# Designing a minibinder against antirestriction protein ArdA

Target, bacterial antirestriction protein ArdA: MPRSLKDDVISTAESFAANFADRGNFDFSVESLRPLDDLLDEISDFVTDDEHLDSVCSMAGCYIFEVARRNYGGEYYWAAEKEQPVLITGEPAFSISIFAFDKVRGRLANGSEDDIPFYFEGYVQAVEEGKKTGYNATIV

Starting binder: MTLKHKKIPPKRPPYPRRSFEDLSEEERREILDRARRVLREAGVGWEGTPEHLENPDEIELIE

In silico complex, binder last:
Amino acid sequence: MPRSLKDDVISTAESFAANFADRGNFDFSVESLRPLDDLLDEISDFVTDDEHLDSVCSMAGCYIFEVARRNYGGEYYWAAEKEQPVLITGEPAFSISIFAFDKVRGRLANGSEDDIPFYFEGYVQAVEEGKKTGYNATIV
Amino acid sequence: MTLKHKKIPPKRPPYPRRSFEDLSEEERREILDRARRVLREAGVGWEGTPEHLENPDEIELIE
Repeated sequence: MPRSLKDDVISTAESFAANFADRGNFDFSVESLRPLDDLLDEISDFVTDDEHLDSVCSMAGCYIFEVARRNYGGEYYWAAEKEQPVLITGEPAFSISIFAFDKVRGRLANGSEDDIPFYFEGYVQAVEEGKKTGYNATIV
Repeated sequence: MTLKHKKIPPKRPPYPRRSFEDLSEEERREILDRARRVLREAGVGWEGTPEHLENPDEIELIE
């Protein structure tokens, strides 16, 4: 059964939401990014091994991607140089790109300065600016 | 086109956080192993290009 990149992101995000339902109501709302950030804050205190780190980055990253896509639209592409998906919102009129795997990695490494709900507000602001002016950006 | 990026939002004040002193070693390990289970149950490995993506969703990054 062939699967697309989009299907893989969706399946990972839905698996995350089901497996971590005890940690939050992961209903793909923007508000659900708060319990996601709380979980990442806890994990950042004890994740030390690269395989676990990669697993956390991809599962939480896929969830963030789907929150973005379901609420603001966009298409997934594989960014081969970064070995991860990118979501691009606004095409063809404008282009706002996010790399959610990288963002989770930054959250885990840098702490509350990289708060996920805060980052997401930046993405939303960029999308709104794109609608007005054709602004393009990669939100990091 | 020049891609300009900046993280501009105002600094957020700290908000109350849960204490991590309440988690046992077993609970911490279970959370991390659950992350691996999420991927296994989704049927996806995210290391490298997934095997079934031979083609057209790829994009060159903007230089």

Every structure and binding outcome described here is computed, and none is measured in an experiment.

## The binder's loops, main helix and strands

What does p.Arg17His + p.Trp46Tyr do to the starting design?

Prediction: The pair is predicted to destabilize the complex, so the starting design remains the parent, the best design so far and the basis of the next mutant. In it, binder Arg17 forms a salt bridge with target Asp41. Binder Trp46 fills a largely hydrophobic pocket that includes target Leu5, Val9, Cys62, Trp78, Pro85 and Phe101, and hydrogen-bonds to target Thr12. The mutant cannot be placed reliably on ArdA, and either loop change could be responsible.

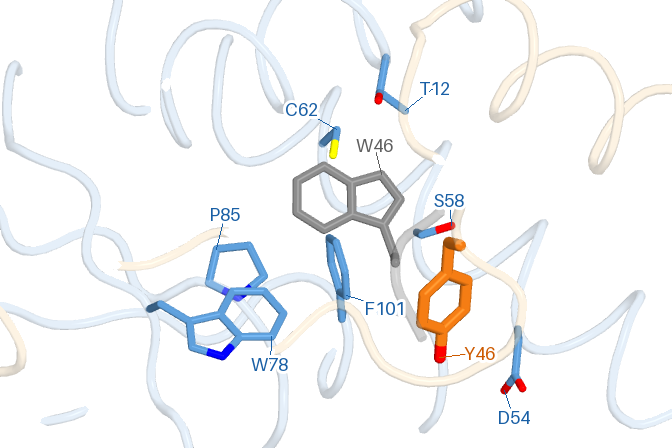
p.Trp46Tyr overlaid on the parent's pose, with the old side chain gray, the new one orange and target residues, including Thr12, Trp78 and Phe101, blue. Only one of the repeated predictions is pictured each time, with dashes for its possible hydrogen bonds; the discussion ignores those that don't recur across predictions.

How does p.Val38Ala + p.Ile59Val fare?

Prediction: This mutant is expected to be a weaker binder. In the parent's main helix, Val38 nestles against target Phe16, Phe20 and Met59, while Ile59 in its second strand meets target Tyr77. Both changes trim a hydrophobic side chain and may loosen that packing, though the mutant's binding geometry is uncertain.

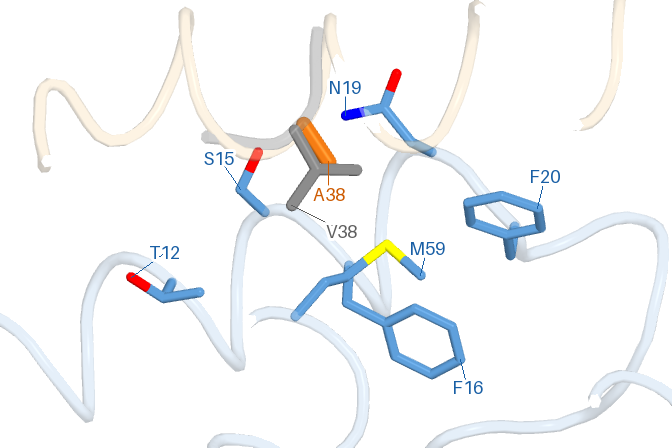
p.Val38Ala among target Ser15, Phe16, Asn19, Phe20 and Met59.

What follows from p.Lys7Val?

Prediction: The change is predicted to stabilize the complex and is carried forward. Lys7, in the binder's first strand, rests against target Phe118, whereas Val7 makes backbone hydrogen bonds with the backbone of target Thr138 and Val140. Valine favors an extended conformation, so it plausibly helps the binder pair with ArdA's terminal strand. Binder Met1 and Leu3 also gain contact with target Tyr77 and Phe99, respectively.

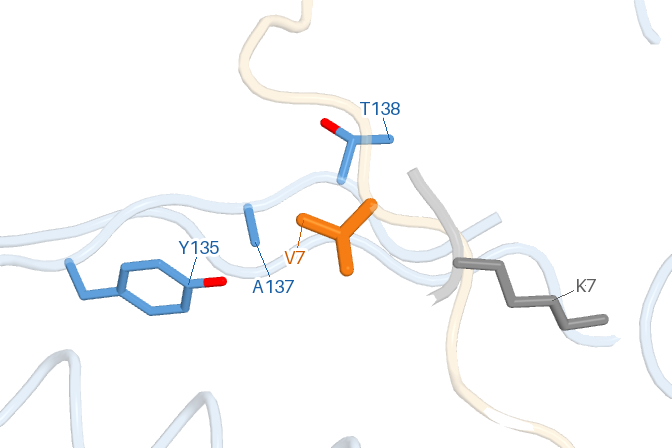
p.Lys7Val near target Tyr135, Ala137 and Thr138, with the old binder overlaid on the new pose.

What is the effect of p.Pro14Leu?

Prediction: A weaker binder is expected. Binder Pro14, in the loop after the first strand, only grazes target Ser112 and Glu113. Leucine reaches target Phe118, but binder Arg12 loses its salt bridge to target Asp115. Proline's rigid backbone may be worth more to this loop than an added hydrophobic contact.

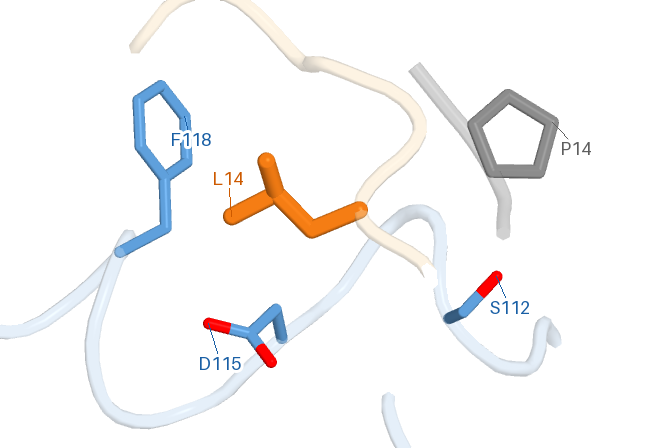
p.Pro14Leu with target Ser112, Asp115 and Phe118, the old binder superimposed on the new pose.

How does p.Glu25Gln + p.Asp57Phe compare with the parent?

Prediction: Predicted stability is about the same, and the parent stays. Binder residue 25 lies against target Phe46 as either glutamate or glutamine. In the binder's second strand, Phe57 keeps the backbone hydrogen bond to target Trp78 but loses the aspartate's contact with target Tyr77.

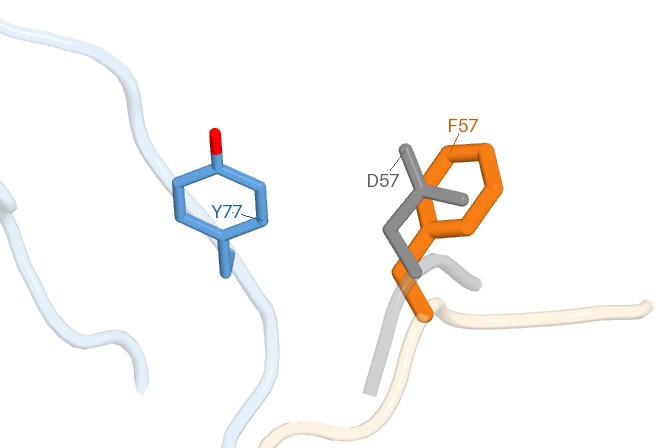
p.Asp57Phe beside target Tyr77.

## The main helix and flanking contacts

What happens with p.Ile8Val + p.Arg34Phe?

Prediction: These changes are predicted to destabilize the complex greatly. Binder Ile8 only brushes target Val140, but binder Arg34 forms a salt bridge with target Asp22, hydrogen-bonds to the backbone of target Asn19 and leans on target Phe20. Phenylalanine can supply neither polar interaction. That makes it a plausible cause, although it is not tested alone and no dependable bound structure emerges.

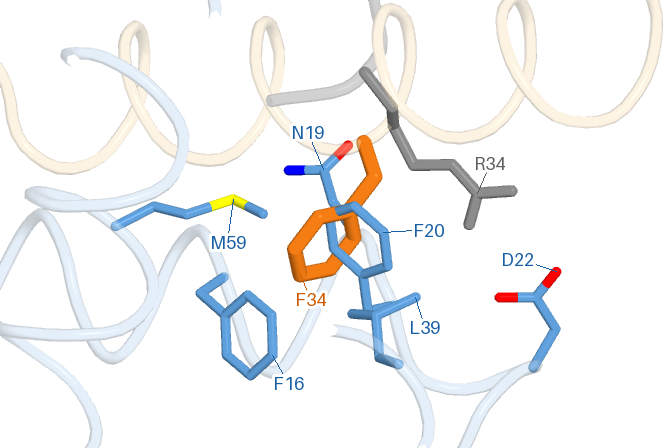
p.Arg34Phe overlaid on the parent's pose, near target Asn19, Phe20 and Asp22.

Where does p.Glu25Thr + p.Arg34Glu leave the design?

Prediction: The mutant is expected to be a weaker binder. Glutamate at binder position 34 would face target Asp22 with a like charge, probably turning attraction into repulsion. Threonine might also disturb the contact that binder Glu25 makes with target Phe46. The mutant's placement is too uncertain to confirm either idea.

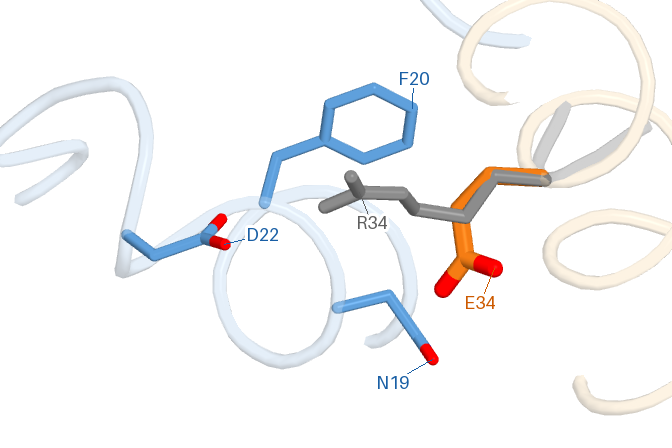
p.Arg34Glu with target Asn19, Phe20 and Asp22.

What does p.Glu58Met do?

Prediction: Binding is expected to be essentially unchanged, and the change is not kept. Glu58, in the binder's second strand, hardly reaches target Trp78 and Ala80, while methionine settles against both. The extra packing brings no clear predicted benefit.

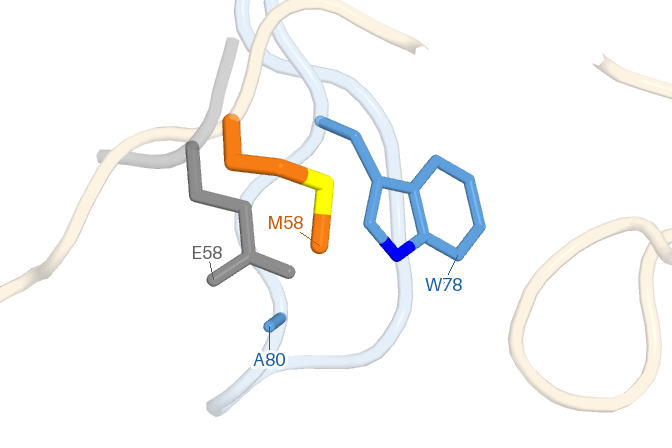
p.Glu58Met next to target Trp78 and Ala80.

How does the complex respond to p.Ala42Glu + p.Asp57Leu?

Prediction: The pair is predicted to destabilize it severely. Ala42, at the end of the binder's main helix, sits close against target Ser11 and Thr12, where a longer, charged side chain may not fit. Binder Asp57 contacts target Tyr77 and bonds to target Trp78 through the backbone. With no trustworthy model of the mutant complex, the two effects cannot be separated.

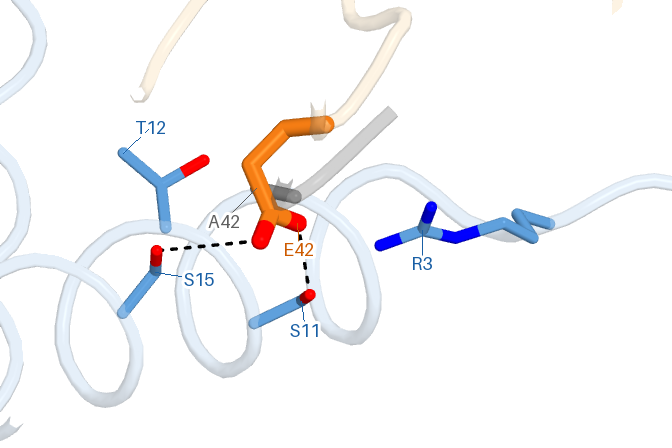
p.Ala42Glu among target Arg3, Ser11, Thr12 and Ser15.

What comes of p.Lys11Asn + p.Arg34Lys?

Prediction: The result is expected to be a weaker binder. Binder Lys34 preserves the salt bridge to target Asp22 and the hydrogen bond to target Asn19, though it no longer packs against the latter. Binder Asn11 gives up the lysine's salt bridge to target Asp114 and its contact with target Glu113. The cost may therefore lie in the loop, but neither change is isolated.

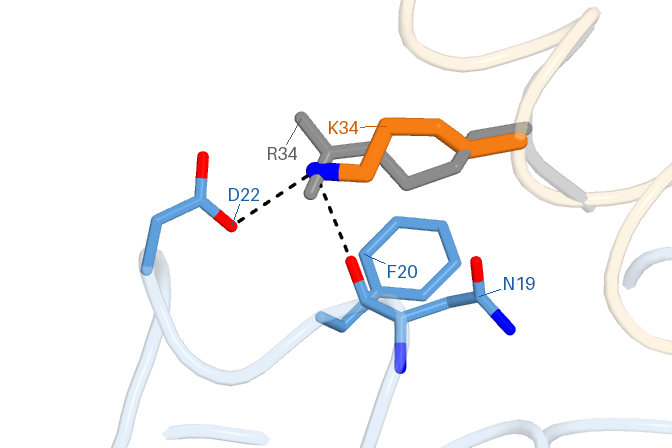
p.Arg34Lys facing target Asn19, Phe20 and Asp22.

What about p.Ile8Phe + p.Arg34Tyr?

Prediction: A much weaker binder is expected, with no well-defined position on the target. Tyrosine removes the positive charge that binder Arg34 offers target Asp22, and phenylalanine adds bulk where binder Ile8 skims target Val140. Both mutants with an aromatic residue 34 also alter position 8, so the blame remains unresolved.

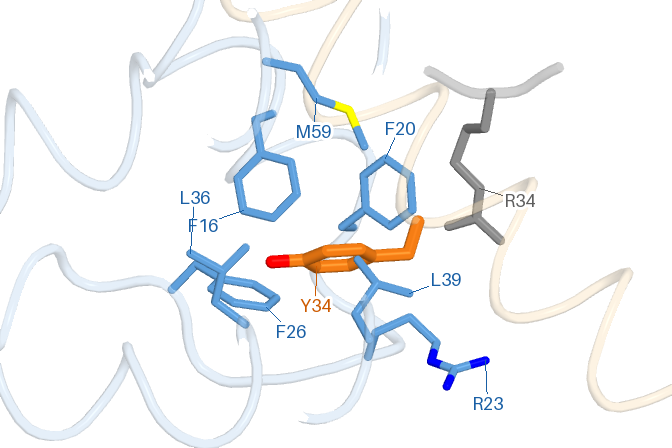
p.Arg34Tyr overlaid on the parent's pose, with target Phe16, Phe20, Arg23 and Leu39.

## The loops and their partners on ArdA

What is the outcome of p.Tyr15Arg + p.Glu58Val?

Prediction: The complex is predicted to be about as stable as before, so the parent is retained. Binder Tyr15 lies against target Ser112 and Asp115 and hydrogen-bonds to both. Arginine forms salt bridges with target Asp37 and Asp115 but also approaches the target's own Arg34 and Arg107, so attraction and repulsion may cancel. Binder Val58 makes closer contact with target Trp78 than glutamate does.

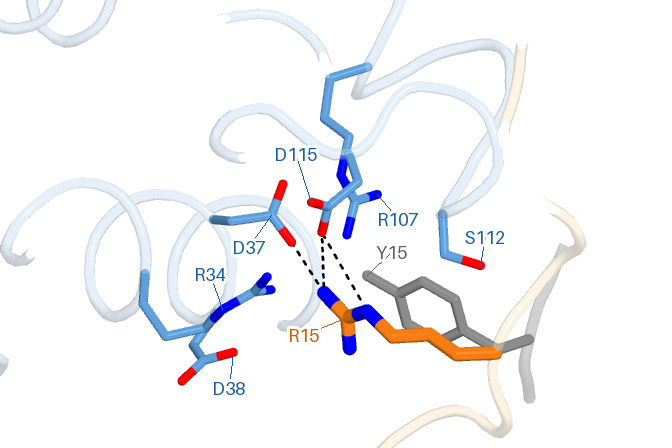
p.Tyr15Arg among target Arg34, Asp37, Arg107 and Asp115.

How does p.Pro10Trp + p.Tyr15Phe perform?

Prediction: Together they are predicted to stabilize the complex, and this mutant becomes the parent. Binder Pro10 scarcely meets target Phe118. Tryptophan spreads over target Phe118, Tyr119, Gly122 and Gln125 and hydrogen-bonds to the Phe118 backbone, while its own backbone pairs with target Val140. Binder Phe15 keeps the tyrosine's packing but loses its hydrogen bond to target Asp115. The contacts suggest that the indole helps, although only the pair is tested.

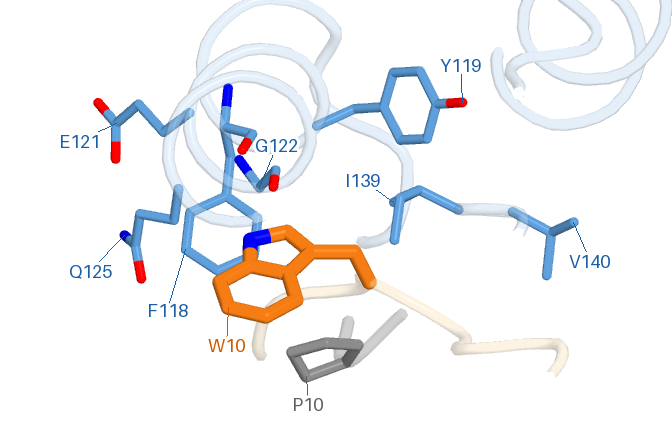
p.Pro10Trp against target Phe118, Tyr119, Gly122, Gln125 and Val140.

What results from p.Glu47Arg?

Prediction: No appreciable shift in binding is expected, and the change is dropped. Binder Glu47 sits near the like-charged target Asp54, and arginine turns this into a salt bridge. Charge pairs on a loop can contribute little when water competes for them, which may be the case here.

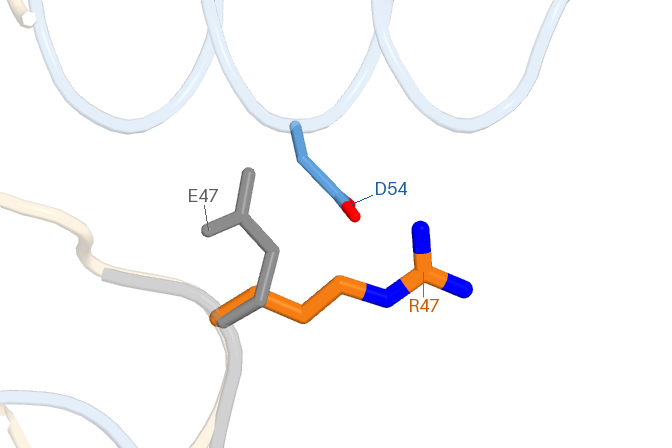
p.Glu47Arg beside target Asp54.

How does p.Pro14Asn affect the design?

Prediction: It is predicted to destabilize the complex. Asparagine finds no lasting partner on ArdA. Binder Phe15 loses its packing with target Asp115, and binder Arg17 its hydrogen bond to the backbone of target Asp41. Binder Arg12 gains a salt bridge to target Asp115, the one that the leucine mutant loses, so that bridge cannot explain both results. A role for proline in shaping the loop fits both.

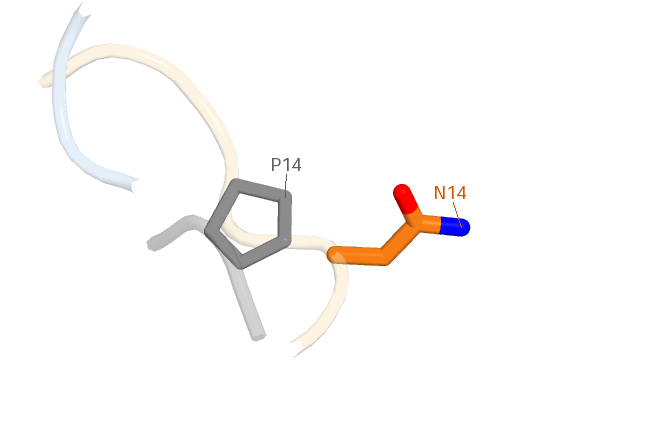
p.Pro14Asn with the old binder overlaid on the new pose and no target residue near enough to draw.

## The strand edges and helix-lined surfaces

What does p.Phe15Tyr + p.Asp57Val bring?

Prediction: This mutant is expected to be a stronger binder, and both changes pass into the parent. Restoring binder Tyr15 restores the hydrogen bond to target Asp115. Binder Val57 keeps the contacts with target Tyr77 and Trp78 and adds target Ala79, while binder Asn55 gains backbone pairing with target Trp78. Valine may suit this strand better than phenylalanine or leucine because it branches next to the backbone, but each is tried with a different companion change.

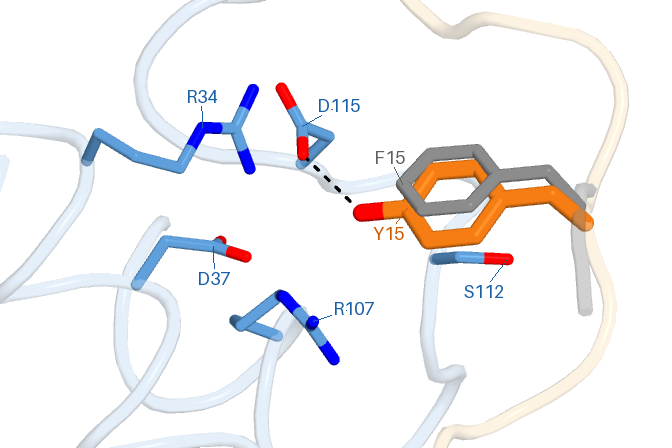
p.Phe15Tyr with target Arg34, Asp37, Arg107, Ser112 and Asp115.

How does p.Ala35Phe + p.Trp46Phe turn out?

Prediction: The pair is predicted to stabilize the complex and is carried forward. Binder Ala35 reaches only target Ser55 and Met59, whereas phenylalanine also meets target Phe16, Phe20, Leu39, Ile43 and Val56, apparently filling a hydrophobic hollow. Binder Phe46 occupies the tryptophan's pocket, without the hydrogen bond to target Thr12 or the contact with target Trp78. The new packing at position 35 is a plausible source of the gain, but the separate contributions are unknown.

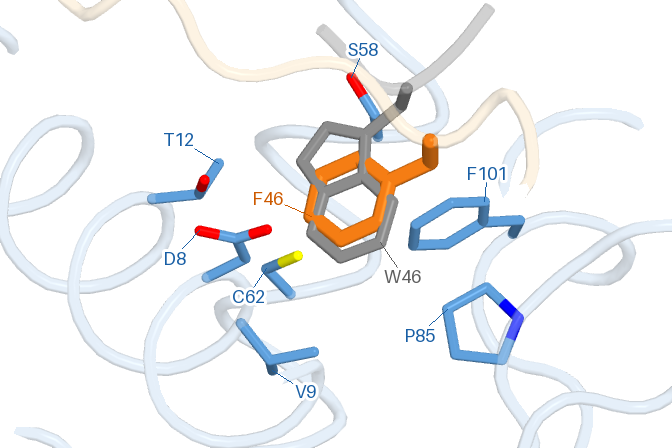
p.Trp46Phe surrounded by target Val9, Thr12, Cys62, Pro85 and Phe101.

What is the consequence of p.His5Gly?

Prediction: A weaker binder is expected, and the parent stands. His5, in the binder's first strand, hydrogen-bonds to target Ser95, Ser97, Ala137 and Thr138. Glycine retains only glancing contact with target Asn136 and Ala137. The lost polar network, perhaps with added strand flexibility, seems to outweigh new packing of binder Leu3 against target Ile88 and Phe99.

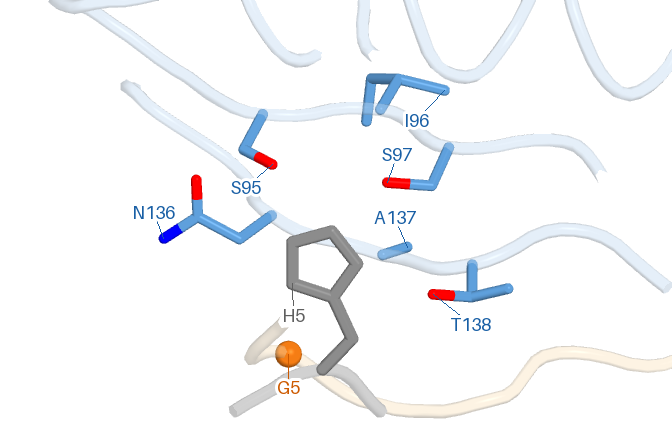
p.His5Gly near target Ser95, Ser97, Asn136, Ala137 and Thr138.

## The whole interface

The best design overall carries p.Lys7Val + p.Pro10Trp + p.Ala35Phe + p.Trp46Phe + p.Asp57Val and is expected to be a much stronger binder than the starting design.

Final binder: MTLKHKVIPWKRPPYPRRSFEDLSEEERREILDRFRRVLREAGVGFEGTPEHLENPVEIELIE

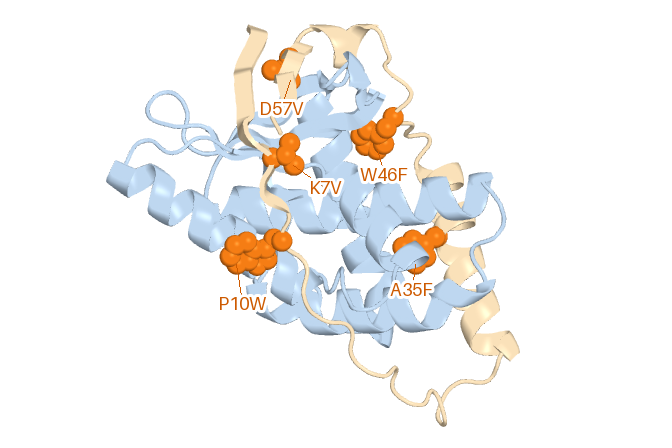
The final complex, with the target pale blue, the binder pale orange and side chains that differ from the start as orange spheres.

What does ArdA want from a binder?

The predictions favor hydrophobic anchors combined with backbone pairing along the target's strands. Binder Phe35 fills the hollow between target helices, with Val38 alongside. Binder Phe46 sits in the pocket around target Cys62 and Phe101, and binder Trp10 covers the helix around target Phe118. Valine is favored at binder position 7 and appears suitable at 57, in the strands that pair with target Thr138 to Val140 and with target Trp78.

Around these anchors, the favored binder keeps His5 for its hydrogen bonds, Tyr15 facing target Asp115 and Pro14, probably for loop shape. It also keeps positive side chains at Lys11 and Arg34, opposite target Asp114 and Asp22.

The clearest changes to avoid are glycine at binder position 5 and replacement of Pro14. Paired changes warn, less directly, against aromatic or acidic residues at binder position 34, glutamate at 42, a smaller side chain at 38, and His17 combined with Tyr46. An extra salt bridge at binder position 47 or extra packing at 58 leaves predicted binding about where it is.